Nanobody replacements against a DUF1858 domain protein

A glutamate on one of the target's helices stood out in this site, because a stretch of the nanobody's CDR2 backbone was hydrogen-bonded to it. The target was a DUF1858 domain-containing protein from the Microgenomates group, possibly just one domain of it. All structures and binding effects described here were computed, and nothing was measured.

Target sequence: MDKKKSSVSRKSPYLITKKDLIADIVQKSPRAIELLAEYGLYCVSCPLNQFDNLETGSKIHGMTENETGDMIKEINLQLMKEAKDKSK

Starting nanobody (VHH): QVQLVESGGGLVQAGGSLRLSCAASERTFSNYAMGWFRQAPGKEREFVAAIGRLGVVTDYADSVKGRFTISRDNNKNTISLQMNSLKPEDTAVYYCAADQGYSIRQSVESYDHWGQGTQVTVSS

Computed backbone of the complex, before any changes:
């Protein structure tokens, strides 16, 4: 079992929502962009869609509203886990 | 097209444990939600467990909750199923499955890619 021993304070990570502009996610959370790419959403960072929010970008890739929500939940859980692991 | 190969099956006494592994052939393994299913003789294939693309979100059939744990390692292109407290009712061929959908699914029809299966036999 991995032990998490660090006592260092950590900032909360930037978490994404379906209403976030893709351009803002790119600037504020490069890590979230990498995780979106793991879902196959490589075009989320395309300049042509710089004013699209994540919901719109996901719909263009054929995702339902529920699928987009499930993806965002998993990405945010991973971001929180990674922020916690930095304290080690 | 992803190819899936299960391993780790065998014969075990009731109360024992086994760990199944499923190796995938494709570098874009993270593009798949993954699941384990099982089929006992004379029965239909049934859902056991599923895991999301990042390995964080999981779901289990009620009959295995608390005893089975699904996990994935996207760097090694594998998923695993840790099976503890095994019962004779768990005897089945276990199948690894992959789906390109964006959410985990419990139905057999949702999965497009299947392994060959590995036999698990739990003796009383």
């Amino acid at each position: 079992m991995d032990k998490k021993k660090s006592s260092v304070s950590r900032k909360s990570p930037y978490l994404i929502t379906k209403k976030d502009l893709i351009a803002d996610i790119v600037q504020k959370s490069p890590r979230a962009i990498e995780l979106l790419a793991e879902y196959g959403l490589y075009c989320v960072s395309c300049p042509l869609n710089q004013f699209d929010n994540l919901e719109t970008g996901s719909k263009i890739h054929g995702m339902t509203e529920n699928e987009t929500g499930d993806m965002i939940k998993e990405i945010n859980l991973q971001l929180m886990k990674e922020a916690k692991d930095k304290s080690k | 097209q992803v190819q899936l190969v299960e391993s780790g099956g065998g014969l075990v006494q009731a109360g024992g444990s086994l760990r199944l592994s499923c190796a995938a052939s494709e570098r874009t393994f993270s593009n798949y939600a993954m699941g384990w299913f099982r089929q006992a003789p004379g029965k239909e294939r049934e859902f056991v467990a599923a895991i999301g693309r990042l390995g964080v979100v999981t779901d289990y059939a009620d009959s295995v909750k608390g005893r089975f744990t699904i996990s994935r390692d996207n760097n090694k292109n594998t998923i695993s199923l840790q099976m503890n407290s095994l019962k004779p009712e768990d005897t089945a061929v276990y199948y690894c499955a992959a789906d390109q959908g964006y959410s985990i699914r419990q139905s057999v029809e949702s999965y497009d890619h299947w392994g060959q299966g590995t036999q698990v036999t739990v003796s009383s």

Residues are numbered sequentially along each chain, not by an antibody scheme. The glutamate was target E74, which made hydrogen bonds with the backbone of binder L54, G55, V56 and V57. Binder R53 and L54 lay against target Y39. In CDR3, binder Y102, S103 and R105 reached target M63, E67 and D70. Each step was compared with the working design, meaning the best one up to that point.

1. V57I in CDR2 and R105S in CDR3 were together predicted to boost binding. Binder V57 had rested against target E74, and isoleucine kept that contact and the backbone hydrogen bond while also reaching target K73. Its extra carbon may have covered more of the helix surface. Binder R105 had formed a salt bridge with target E67, whereas serine made no lasting contact. The bridge was therefore dispensable in this pairing, although the two effects could not be separated. Both replacements entered the working design.

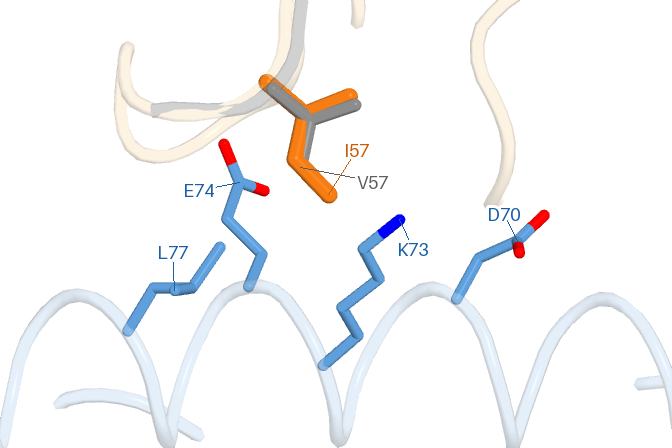
V57I beside target D70, K73, E74 and L77, with the old side chain in gray, the new one in orange and target residues in blue. Here and below, any dashes link polar atoms that lie close in one sampled model; the text goes by what most predictions agree on, which may be fewer bonds.

2. S103Y in CDR3 was far inferior by the score. Binder S103 had made a hydrogen bond to target D70, and with tyrosine the complex could not be modelled reliably. Tyrosine also has a hydroxyl, but holds it at the far end of a bulky ring, probably too far out for a bond that suited serine. S103 stayed.

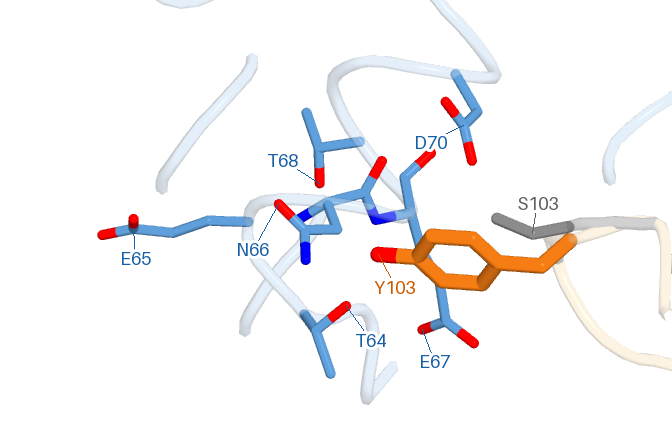
S103Y laid onto the earlier design's pose, near target N66, E67 and D70.

3. G55W in CDR2 was predicted to diminish binding sharply. Binder G55 had bonded to target E74 through its backbone, and the tryptophan variant had no dependable placement on the target. Glycine takes little room and permits backbone angles that other residues resist, so a large ring may have crowded or reshaped the loop. The replacement was dropped.

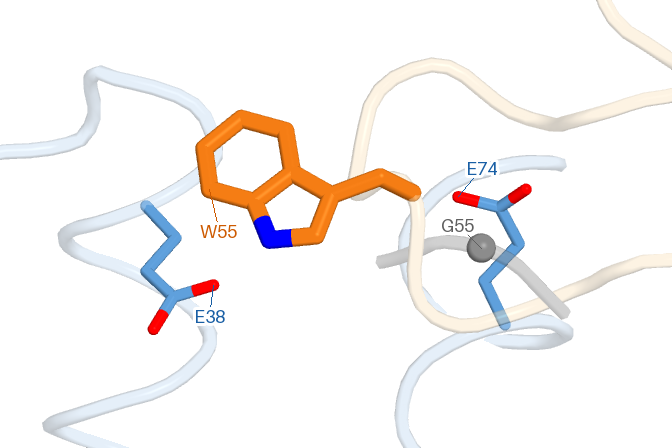
G55W with target E38 and E74.

4. G55R, at the same position, also came out far inferior by the score. The glycine's backbone bond to target E74 again gave way to an uncertain model. A positive charge might seem a good partner for glutamate, but tryptophan and arginine fared alike, suggesting that space or loop shape mattered more here than charge. Glycine was retained.

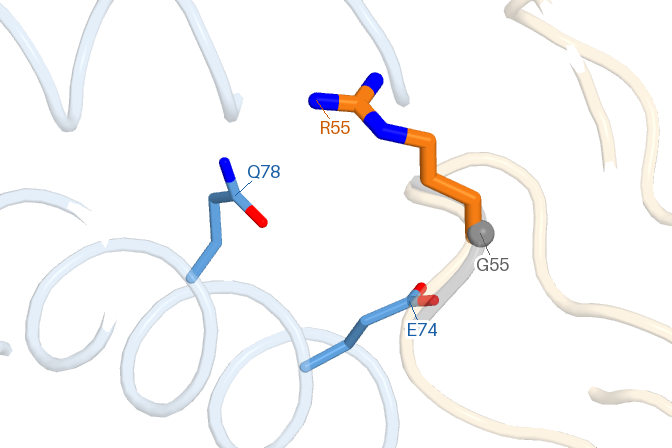
G55R superimposed on the earlier design's pose, with target E74 and Q78.

5. The prediction for G52L in CDR2 was a boost in binding. Binder G52 had only grazed target E74, whereas leucine settled against it. Even a charged side chain has a nonpolar stem, and leucine plausibly filled a gap beside this one. Unlike position 55, this glycine site had room for more, and L52 joined the working design.

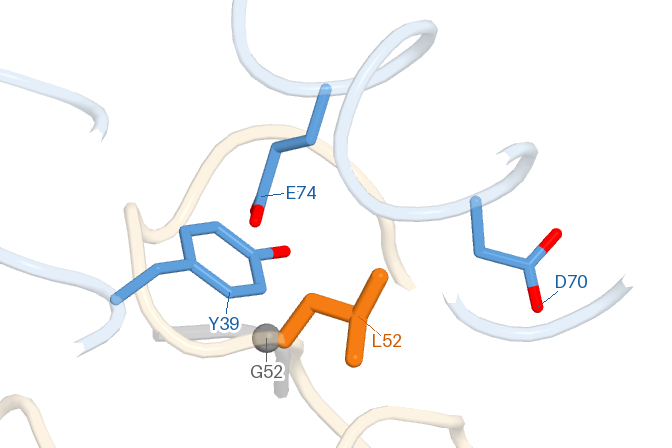
G52L among target Y39, D70 and E74.

6. Pairing L52G with R53K in CDR2 was predicted to diminish binding greatly. Binder L52 had pressed against target E74, while R53 had lain on target Y39 and hydrogen-bonded to its backbone. The variant gave no trustworthy arrangement of the two chains. Earlier designs had docked with G52, which cast suspicion on the lysine: it keeps the charge but lacks arginine's flat, multi-donor end group. Neither replacement was kept.

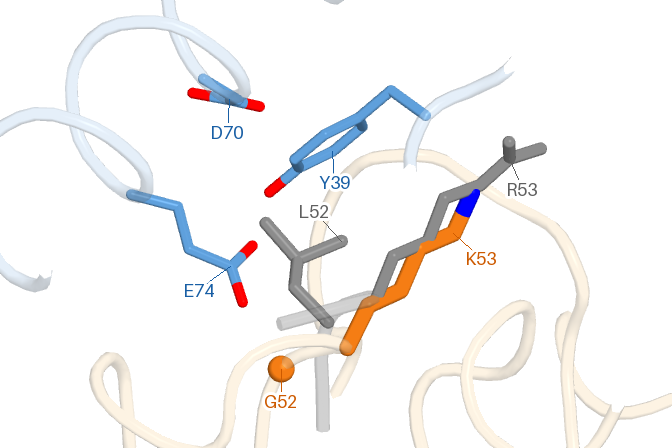
R53K and L52G with target Y39, D70 and E74.

7. N31R in CDR1 was superior by the score. Binder N31 had only brushed target E38, Y39 and G40, while the longer arginine lay against target G40 and Y42. Elsewhere, the backbone of binder Y102 gained a hydrogen bond to target E67. No salt bridge appeared for R31, so the benefit more likely came from reach and surface contact than from pairing with a particular acid. R31 was carried forward.

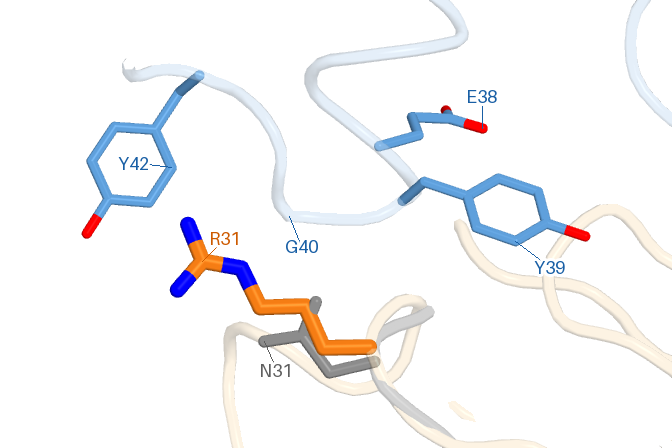
N31R next to target E38, Y39, G40 and Y42.

8. With R31L in CDR1 and R53S in CDR2, predicted binding was greatly diminished. Binder L31 touched target Y39 instead of G40 and Y42. Binder S53 still met target Y39 and kept the backbone bond to target E74 that R53 made in the working design, but it lost the hydrogen bond to the Y39 backbone. The bond from binder S103 to target D70 also disappeared. The shorter side chains seemed unable to match the arginines' reach, though their separate costs were unknown. Both arginines remained.

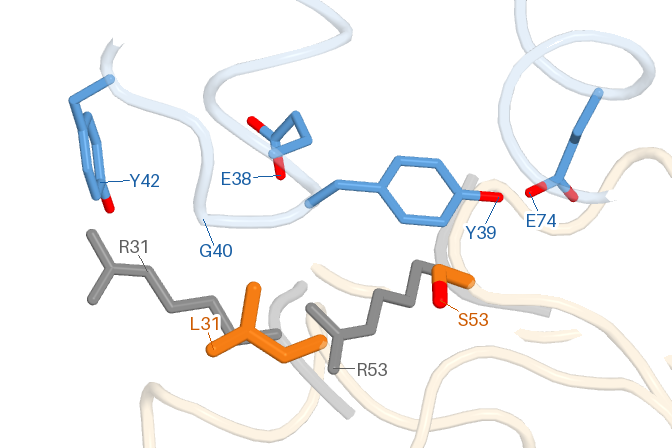
R31L and R53S with target E38, Y39, G40, Y42 and E74.

9. V56D with I57N, both in CDR2, proved far inferior by the score. Binder V56 had covered target E74, L77 and Q78, and I57 had by then covered target K73, E74 and L77, each also bonding to E74 through its backbone. The polar pair left the docking unresolved. Likely reasons were the loss of nonpolar cover for target L77 and a new negative charge beside E74. The pair was discarded.

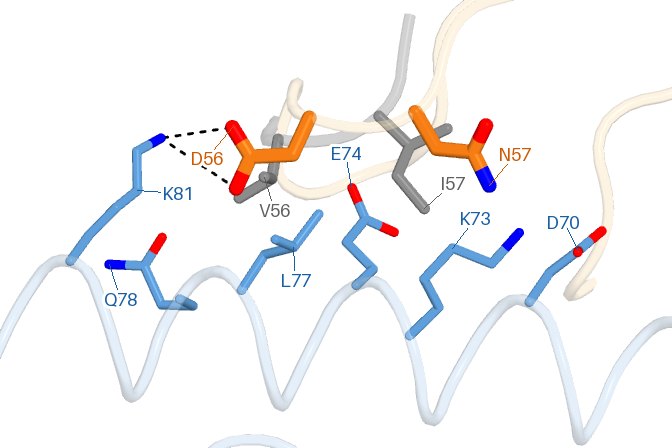
V56D and I57N near target K73, E74, L77 and Q78.

10. L54R in CDR2 was expected to diminish binding severely. Binder L54 had nestled among target L35, E38, Y39, E74 and I75, with its backbone bonded to E74. No credible complex emerged with arginine. Despite the flanking glutamates, target L35, Y39 and I75 made this a largely hydrophobic patch, where burying a charge was probably costly. Leucine stayed in place.

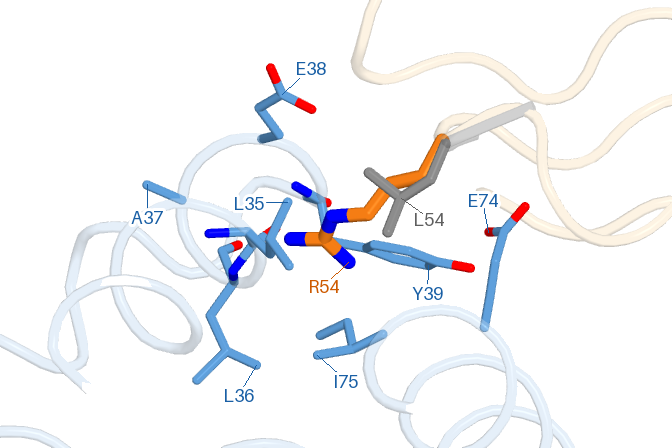
L54R overlaid on the earlier design's pose, with target L35, E38, Y39, E74 and I75.

11. R31N in CDR1 combined with R53L in CDR2 was inferior by the score. Back as asparagine, binder residue 31 gave up target G40 and Y42 and only skimmed E38. Binder L53 still leaned on target Y39 but lacked the hydrogen bonds to the Y39 backbone and to E74. Binder S30 also lost a bond to the backbone of target E38. Because R31N undid the gain of step 7, the decline could not be assigned to L53 alone. The working design was unchanged.

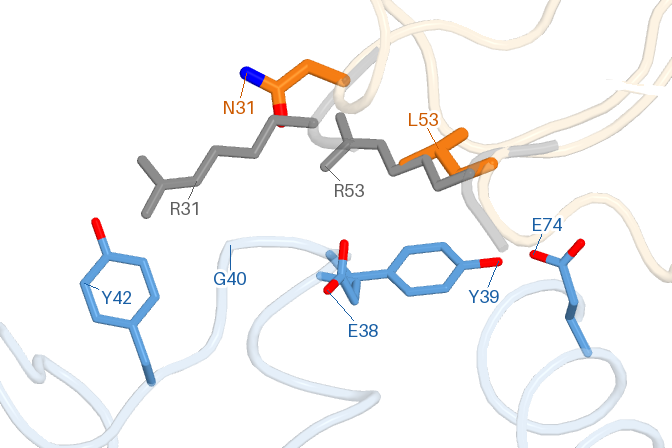
R53L and R31N with target E38, Y39, G40, Y42 and E74.

12. R31N in CDR1, this time with V56D in CDR2, was predicted to diminish binding heavily. Binder R31 had contacted target G40 and Y42, and V56 had contacted target E74, L77 and Q78, but the variant's position on the target was uncertain. N31 had allowed docking before, while both variants carrying D56 lost it. That pointed to the aspartate, perhaps repelled by E74 and poorly matched to L77. Neither replacement was adopted.

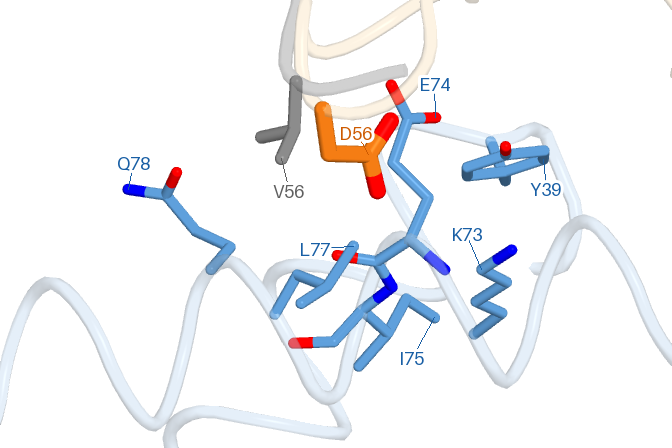
V56D placed on the earlier design's pose, near target E74, L77 and Q78.

13. By the score, L52F in CDR2 was far inferior. Binder L52 lay against target D70 and E74 at this stage, and phenylalanine touched the same residues, so the local contacts did not explain the drop. Binder S30 did lose its hydrogen bond to the backbone of target E38, hinting that the larger, rigid ring shifted the fit. L52 was retained.

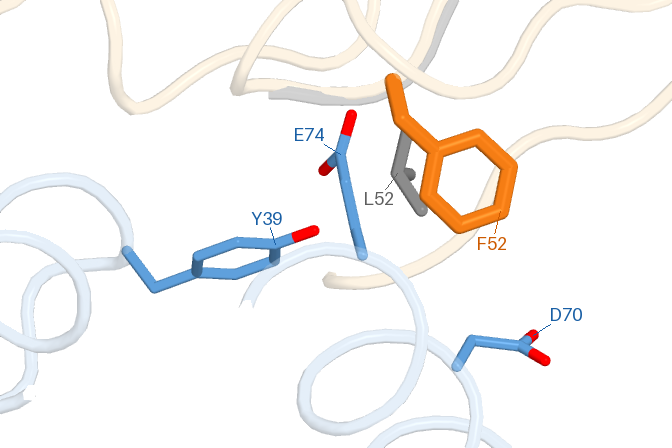
L52F with target Y39, D70 and E74.

14. S103Y in CDR3, now made on the updated working design, was again predicted to diminish binding steeply. The serine's hydrogen bond to target D70 was replaced by a model too uncertain to interpret. The gains in CDR1 and CDR2 had apparently done nothing to accommodate a ring here, and serine stayed.

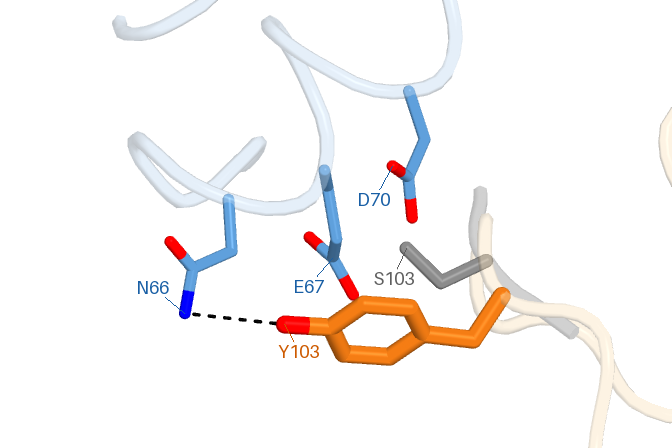
S103Y beside target N66, E67 and D70.

15. L54K in CDR2 gave a design far inferior by the score. Leucine had sat against target L35, E38, Y39, E74 and I75, and the lysine variant, like the arginine one, found no convincing fit. The matching results supported the inference that this patch disfavored a long, positively charged side chain. L54 was kept.

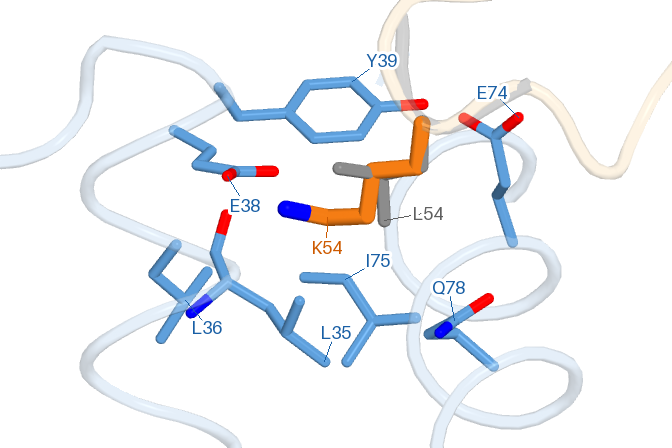
L54K laid onto the earlier design's pose, with target L35, E38, Y39, E74 and I75.

16. A33V in CDR1 and T58A in CDR2 were jointly predicted to boost binding. Neither binder position made a persistent contact with the target before or after, so contacts offered no explanation. The replacements may have adjusted how the loops were supported, but neither was tested alone. Both were carried forward.

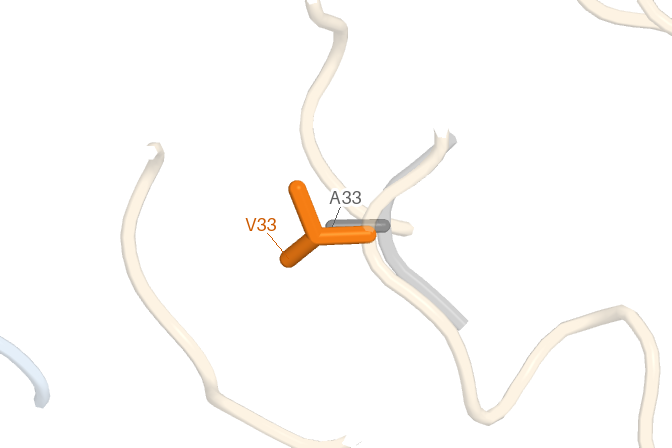
A33V, with no target residue close enough to be drawn.

The design from step 16 was the best overall. It was far superior to the start by the score, and its interface was predicted with confidence. It carried N31R, A33V, G52L, V57I, T58A and R105S.

Final nanobody: QVQLVESGGGLVQAGGSLRLSCAASERTFSRYVMGWFRQAPGKEREFVAAILRLGVIADYADSVKGRFTISRDNNKNTISLQMNSLKPEDTAVYYCAADQGYSISQSVESYDHWGQGTQVTVSS

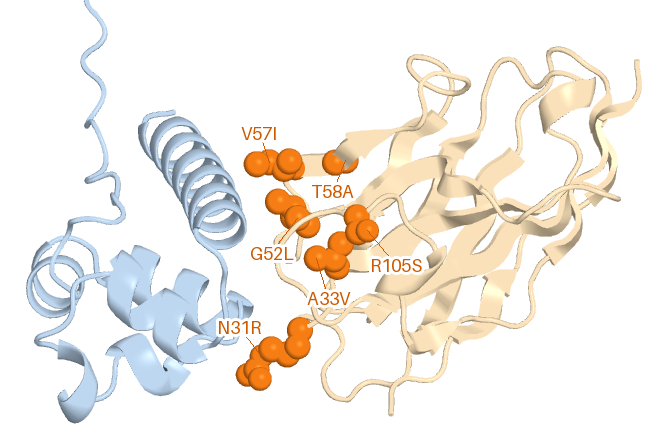
The whole final complex, with the target in pale blue, the binder in pale orange and the side chains that differ from the start as orange spheres.

The predictions favored a binder whose CDR2 backbone, from positions 54 to 57, hydrogen-bonded to target E74, with aliphatic side chains around it. Binder L52 lay against E74, L54 occupied the patch at target L35, Y39 and I75, and V56 and I57 covered target L77, with glycine between them at 55. Arginine suited binder position 31, reaching target G40 and Y42, and was present in every top design at 53, where it bonded to the backbone of target Y39. In CDR3, the small hydroxyl side chain of S103 suited target D70, while Y102, never varied, met target Y39, M63 and E67.

The predictions disfavored aromatic bulk at binder positions 52 and 103, large side chains at 55, positive charge at 54 and, judging from paired replacements, aspartate at 56. Although the site was rich in acidic residues, the models rewarded close fit and backbone hydrogen bonds more consistently than added positive charge.